# Fitting a helical minibinder to a GreA/GreB C-terminal domain

A surface that mixes exposed tryptophan, methionine and proline with charged side chains poses a double problem: a binder must cover the nonpolar groups without stranding charges away from water or a partner. The target here, a transcription elongation factor GreA/GreB C-terminal domain-containing protein from unclassified Chitinophagaceae, offered such a surface. All structures and binding effects were computed, and however reasonable they appear, none was measured.

Target sequence: MNTTKQPVLLTKEDHATIMYYLRNQSVLNAADRQSANALQQELKRARLMDENQLPPGMVRLGSRIKVRDKETNALMELKIVTPGQANWKEKKISVLSPLGTALIGFCAGVTVNWMMPAGEKLFLIEEVNNE

Starting minibinder, 77 residues: LNRKVLSKKEVREEAVKVWKEFKKRGEEKGLSPSELLWAYVLLMEGFEVIEKNVDNKKAREEGWDHIEEVIEEFLKR

Folding the sequences together gives this model.
Amino acid sequence: MNTTKQPVLLTKEDHATIMYYLRNQSVLNAADRQSANALQQELKRARLMDENQLPPGMVRLGSRIKVRDKETNALMELKIVTPGQANWKEKKISVLSPLGTALIGFCAGVTVNWMMPAGEKLFLIEEVNNE
Amino acid sequence: LNRKVLSKKEVREEAVKVWKEFKKRGEEKGLSPSELLWAYVLLMEGFEVIEKNVDNKKAREEGWDHIEEVIEEFLKR
Repeated sequence: MNTTKQPVLLTKEDHATIMYYLRNQSVLNAADRQSANALQQELKRARLMDENQLPPGMVRLGSRIKVRDKETNALMELKIVTPGQANWKEKKISVLSPLGTALIGFCAGVTVNWMMPAGEKLFLIEEVNNE
Repeated sequence: LNRKVLSKKEVREEAVKVWKEFKKRGEEKGLSPSELLWAYVLLMEGFEVIEKNVDNKKAREEGWDHIEEVIEEFLKR
């Protein structure tokens, strides 16, 4: 989970969708349930916005994003989707997955620290497409 | 993969070992840096499930099943 001091910015619609899954965790796989529990704490500090107030480079449900590993400069392109739409072979990640929860609500230009069992990864959110 | 029951520390050590071996084999197979990064993400999601659920056999099995599926997807012949 992202531990930076930056607030998570969400549309009211995305917040409601995420809260539905947090309330109905039985539909989630083990990875999503684990990261969903951690996300609940971050949502207490979320700033909710109408869609027209959301900054244009903000990661949200439906975002197509380019993420760069700052150590190796490797780049990957992902789409943020609901748990039911997730398909890792198509690079569609659940918003509640460990990586999805680390990215949601942050914007292009931000570096996030992703803490995993083999260590820390620093990811730059290089590009966000919300069209 | 050896699915013995591991402590949280042992899971973290196992994650490092599996990633090192995967990276070596992936590079030999010609996986791109992007493919290696994506595989890393997927593998670590599996190990996180195992690390966070040492007392839950079903969750640990889900984590291991995912790890094996990822390895098969990227490294099968």

The binder's second helix lay across the target's strands and the loops bearing Trp88 and Pro117. Its first helix met target Pro117 and Ala118, and its third reached target Ala30, Trp88 and Lys89. Each design applied swaps to the binder that was the current lead, initially the starting sequence, and was compared with it.

## The second helix and its flanks

Glu45Gln + Glu62Gln + Glu69Leu underperformed in silico. On the second helix, Gln45 still packed against target Pro98 and Trp114 and added a hydrogen bond to the Leu99 backbone. On the third, Gln62 lost the hydrogen bond to the backbone of target Ala30, and Leu69 could not keep the salt bridge with target Lys89. Binder Glu48 and His66 also lost packing, so no single cause stood out.

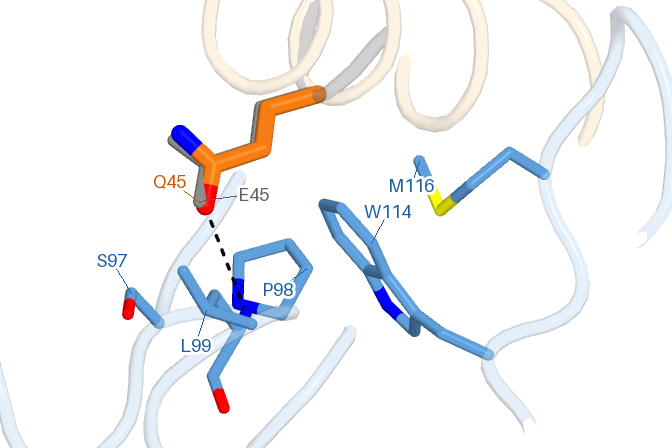
Glu45Gln near target Pro98, Leu99 and Trp114, with the old side chain gray, the new one orange and target residues blue. The close-ups each come from a single predicted structure, whose polar contacts are dashed; the discussion ignores those that don't recur across predictions.

The predicted effect of Asn2Ser + Arg12Lys + Ala59Asp was positive, and this design became the current lead. Loop position 2 remained without a steady partner, and Lys12 met target Pro117 as arginine had. On the third helix, Ala59 had only grazed target Ala30, whereas Asp59 packed against it and formed a salt bridge with Arg33. That charge pair was the likeliest benefit, although it was not tested alone.

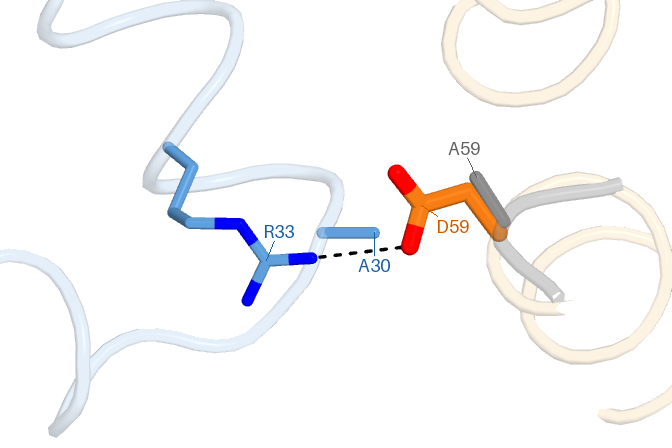
Ala59Asp beside target Ala30 and Arg33.

Leu37Ile + Phe47Asn + Lys52Arg ranked far lower. The binder adopted a different pose, with Ile37 moving from target Asp69, Ala74 and Met76 toward Met116 and Lys121. Asn47 exchanged phenylalanine's packing on target Pro117 for a backbone hydrogen bond to Asn29, and Arg52 left target Gln34. Isoleucine's branching or the loss of the aromatic ring may have unsettled the original arrangement.

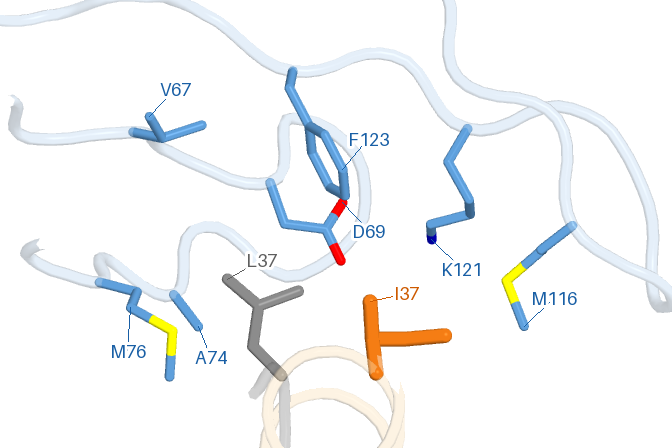
Leu37Ile with target Asp69, Ala74, Met76, Met116, Lys121 and Phe123.

Glu62Gln + Glu69Val was predicted to be harmless, ranking about level with the current lead, which was kept. Gln62 scarcely reached target Ala30, and Val69 lost both Trp88 and the Lys89 salt bridge. These third-helix interactions therefore seemed dispensable, though new packing by binder Pro33 and Phe74 may have compensated.

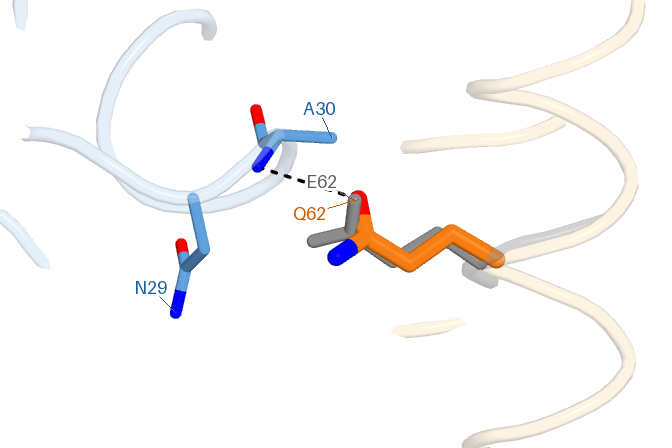
Glu62Gln beside target Asn29 and Ala30.

## The strand surface and adjoining loops

Val41Leu + Glu62Ile ranked lower. Val41, midway along the second helix, had sat against target Met76, Leu99 and Trp114. The longer leucine reached Met116 and Phe123 but left Leu99, while Ile62 lost the hydrogen bond to target Ala30. Reaching more hydrophobic neighbours evidently did not guarantee a better fit.

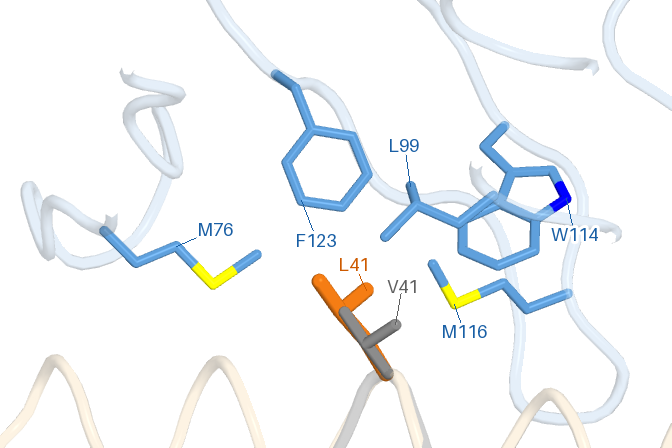
Val41Leu among target Met76, Leu99, Trp114, Met116 and Phe123.

For Leu37Lys + Glu62Trp, the predicted effect was negative. Lys37 formed a salt bridge with target Asp69, but gave up Phe123 and brought its charge close to Lys121. Trp62 spread over target Asn29, Ala30 and Ala31 without the former hydrogen bond. Repulsion and lost nonpolar packing may have outweighed the new ion pair.

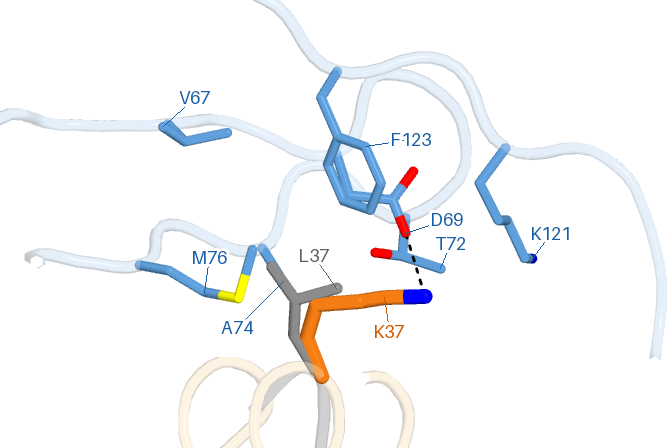
Leu37Lys near target Asp69, Lys121 and Phe123.

Met44Phe + Glu62Ile was predicted to be harmful. Phe44, on the second helix, kept target Met116 and Ala118 but lost Pro117, and Ile62 had no lasting contact. Binder Ala15 and Val16 also came away from that target loop, suggesting that the rigid ring fitted less well than flexible methionine.

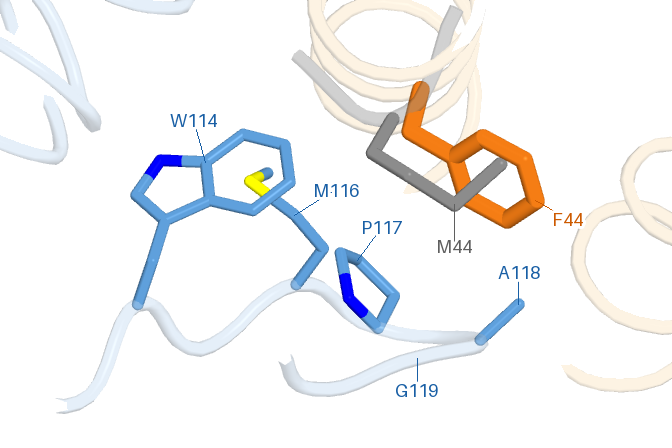
Met44Phe against target Met116, Pro117 and Ala118.

Leu37Asn + Tyr40Met + Glu62Asn underperformed in silico. Asn37 gained a hydrogen bond to target Thr72 but, like lysine, lost Phe123. Met40 added target Met116 to tyrosine's contact with Lys121, while Asn62 fell away from target Ala30. The result was consistent with a preference for leucine's nonpolar bulk at 37, without isolating it.

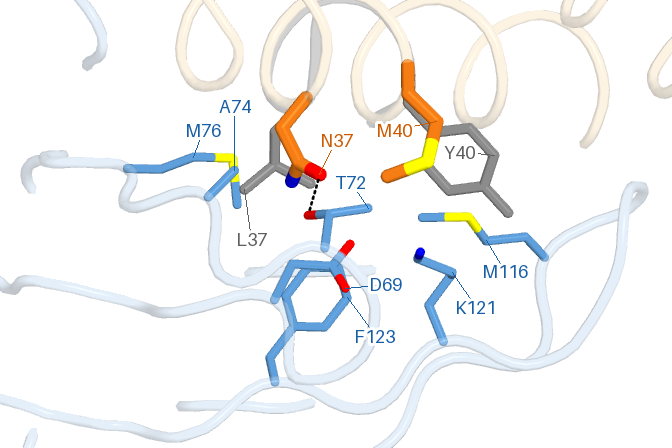
Leu37Asn + Tyr40Met near target Thr72, Met76, Met116, Lys121 and Phe123.

Trp38Val + Asn53Leu ranked much lower, and no reliable placement of the binder emerged. Trp38, on the second helix, had packed against target Leu78, Trp88, Lys91 and Ile93 and hydrogen-bonded to the Trp88 backbone. Valine could supply neither that breadth nor a side-chain donor. Since loop residue Asn53 had only brushed target Gln34, removing tryptophan was the more probable cause.

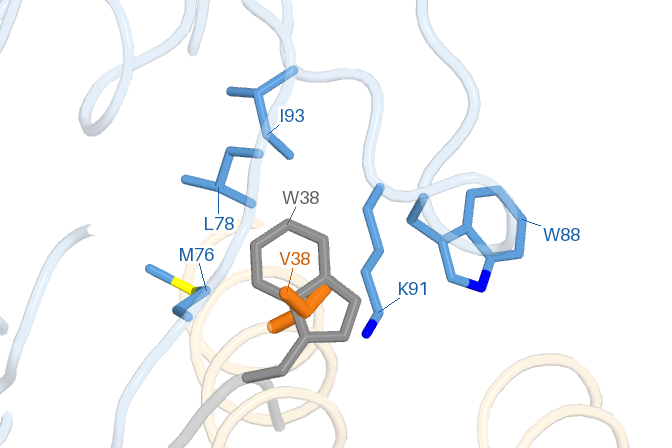
Trp38Val with target Leu78, Trp88, Lys91 and Ile93.

The predicted effect of Ala15Tyr + Val41Ile + Val70Trp was strongly negative. Ile41 retained valine's partners and added target Phe123, and Trp70 still met target Trp88. On the first helix, however, Tyr15 lost alanine's close packing on target Pro117 and Ala118, and binder Val16 and Met44 lost Ala118 too. Tyrosine may have been too large for this close approach, although every swap added bulk.

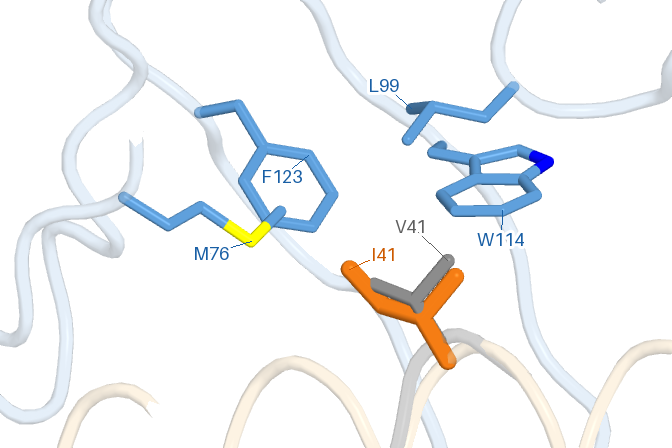
Val41Ile among target Met76, Leu99, Trp114 and Phe123.

Lys12Arg + Leu37His + Glu45Lys heavily underperformed in silico, leaving the binder's position uncertain. Arginine at 12 had been accommodated in the starting design, which cast suspicion on the other swaps. Histidine put a polar ring where leucine had met target Met76 and Phe123. Lysine reversed the charge of a residue that had packed on target Pro98 and Trp114 and hydrogen-bonded to the Leu99 backbone.

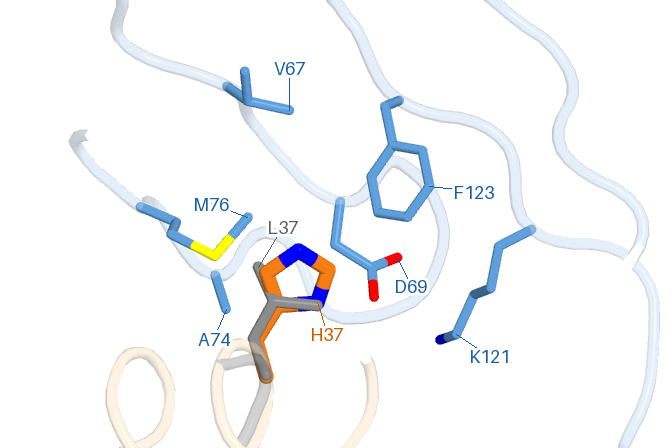
Leu37His with target Asp69, Ala74, Met76 and Phe123.

Tyr40Leu + Glu45Val was predicted to be very harmful, and the complex could not be modelled with confidence. Tyr40 had lain against target Lys121, and Glu45 had reached Pro98, Leu99 and Trp114. Both replacements were shorter and nonpolar, and valine is also a poorer helix former, but their effects could not be separated.

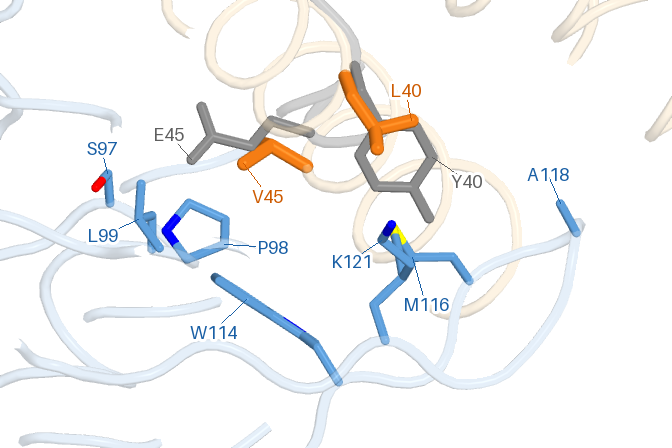
Tyr40Leu + Glu45Val with target Pro98, Leu99, Trp114 and Lys121.

Val41Pro + Lys52Ala ranked lower. Pro41 kept target Leu99 and Trp114 but lost Met76, whereas Ala52 still touched target Gln34. Proline lacks the amide hydrogen needed within a helix, and a local distortion might explain why binder Glu45 lost its hold on target Leu99 and Trp114.

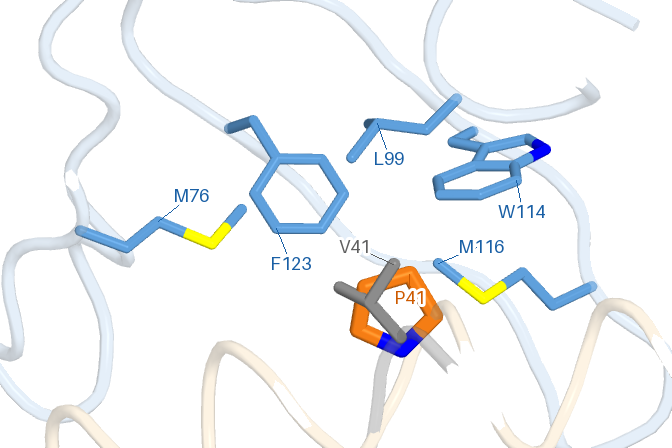
Val41Pro near target Met76, Leu99 and Trp114.

## The Pro117 loop and the interface rim

Phe47His + Glu48Leu + Glu69Gln had a large negative predicted effect. Leu48 added target Met116 to its packing on Pro117, but the more polar His47 left Pro117, as did binder Met44. Gln69 lost target Trp88 and Lys89, a loss tolerated earlier with valine. Poorer coverage of the proline ring thus seemed the better explanation.

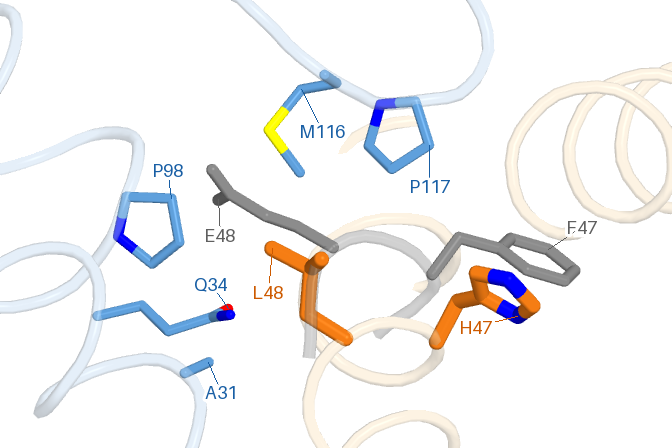
Phe47His + Glu48Leu beside target Met116 and Pro117.

Lys52Leu + Glu69Asp left the ranking essentially unchanged, and the current lead stayed in place. Leu52 packed on target Gln34 as lysine had, and binder Asn53 gained a hydrogen bond there. The shorter Asp69 lost the salt bridge with target Lys89, again suggesting that this pair mattered little.

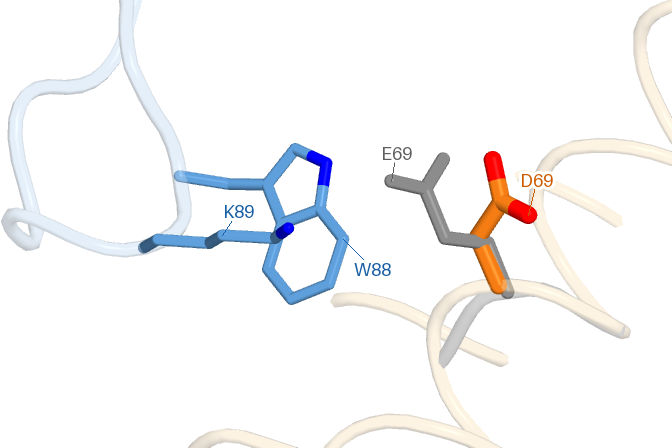
Glu69Asp beside target Trp88 and Lys89.

Ser34Glu + Glu48Tyr outperformed the current lead in silico and replaced it. Early in the second helix, Glu34 traded serine's hydrogen bond to the backbone of target Leu75 for packing on Met76 and a salt bridge with Lys91. Where Glu48 had met only target Pro117, the broad ring of Tyr48 also covered Gln34, Pro98 and Met116. Either swap could have driven the gain, which came despite binder Glu45 losing target Leu99 and Trp114.

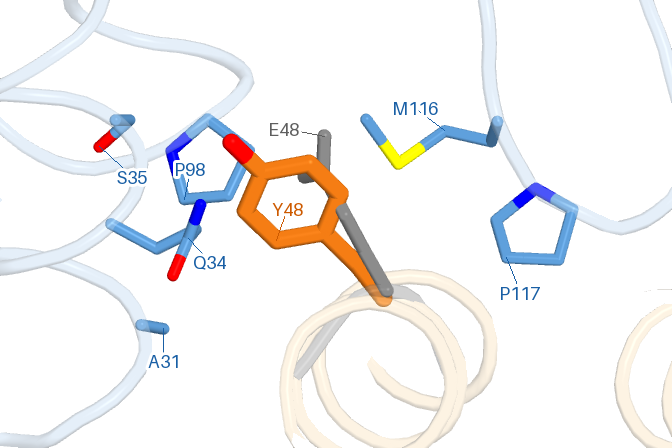
Glu48Tyr among target Gln34, Pro98, Met116 and Pro117.

Lys12Met + Val41Gln + Phe47Asp ranked far below the new lead and yielded no trustworthy binding geometry. Lys12 and Phe47 had both packed on target Pro117, and Val41 on Met76, Leu99 and Trp114. Placing an amide and a carboxylate against these nonpolar surfaces would probably have cost hydration with little in return.

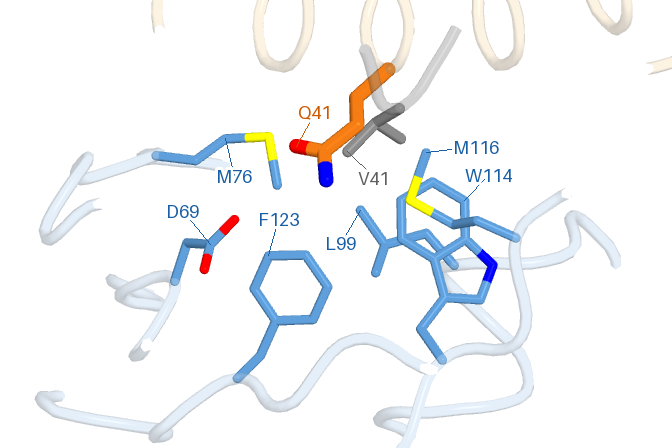
Val41Gln with target Met76, Leu99 and Trp114.

## What the target asks of a binder

The best design carried Asn2Ser + Arg12Lys + Ser34Glu + Glu48Tyr + Ala59Asp. It ranked higher than the start, and its interface was predicted with confidence.

Final sequence: LSRKVLSKKEVKEEAVKVWKEFKKRGEEKGLSPEELLWAYVLLMEGFYVIEKNVDNKKDREEGWDHIEEVIEEFLKR

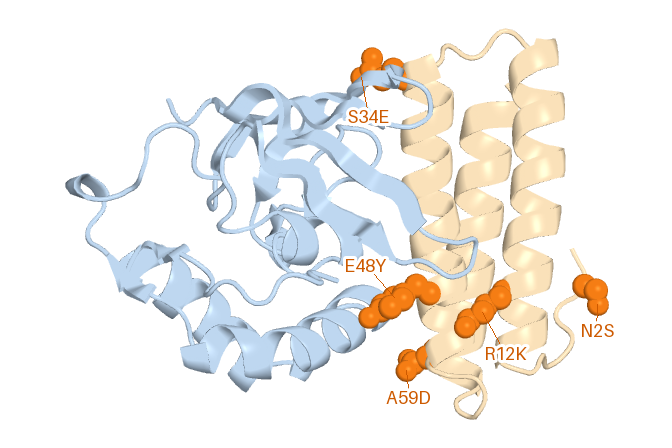
The final complex, with the target pale blue, the binder pale orange and side chains that differ from the start as orange spheres.

Because swaps always came in groups, preferences at single positions remained inferences. The predictions favored a largely nonpolar second helix, with Trp38 against the target's Trp88 region, Leu37 spanning target Met76 and Phe123, and compact Val41 beside target Leu99 and Trp114. Around the target's Pro117 loop, they favored small Ala15, flexible Met44 and aromatic Phe47 and Tyr48. Tyr40 and Glu45 also appeared worth keeping.

At the rim, the favored designs paired binder Asp59 with target Arg33 and binder Glu34 with target Lys91, while binder positions 52, 62 and 69 tolerated some variation. The predictions argued against shrinking Trp38, enlarging Ala15, placing proline within the second helix, or introducing polar side chains at binder positions 37, 41 and 47.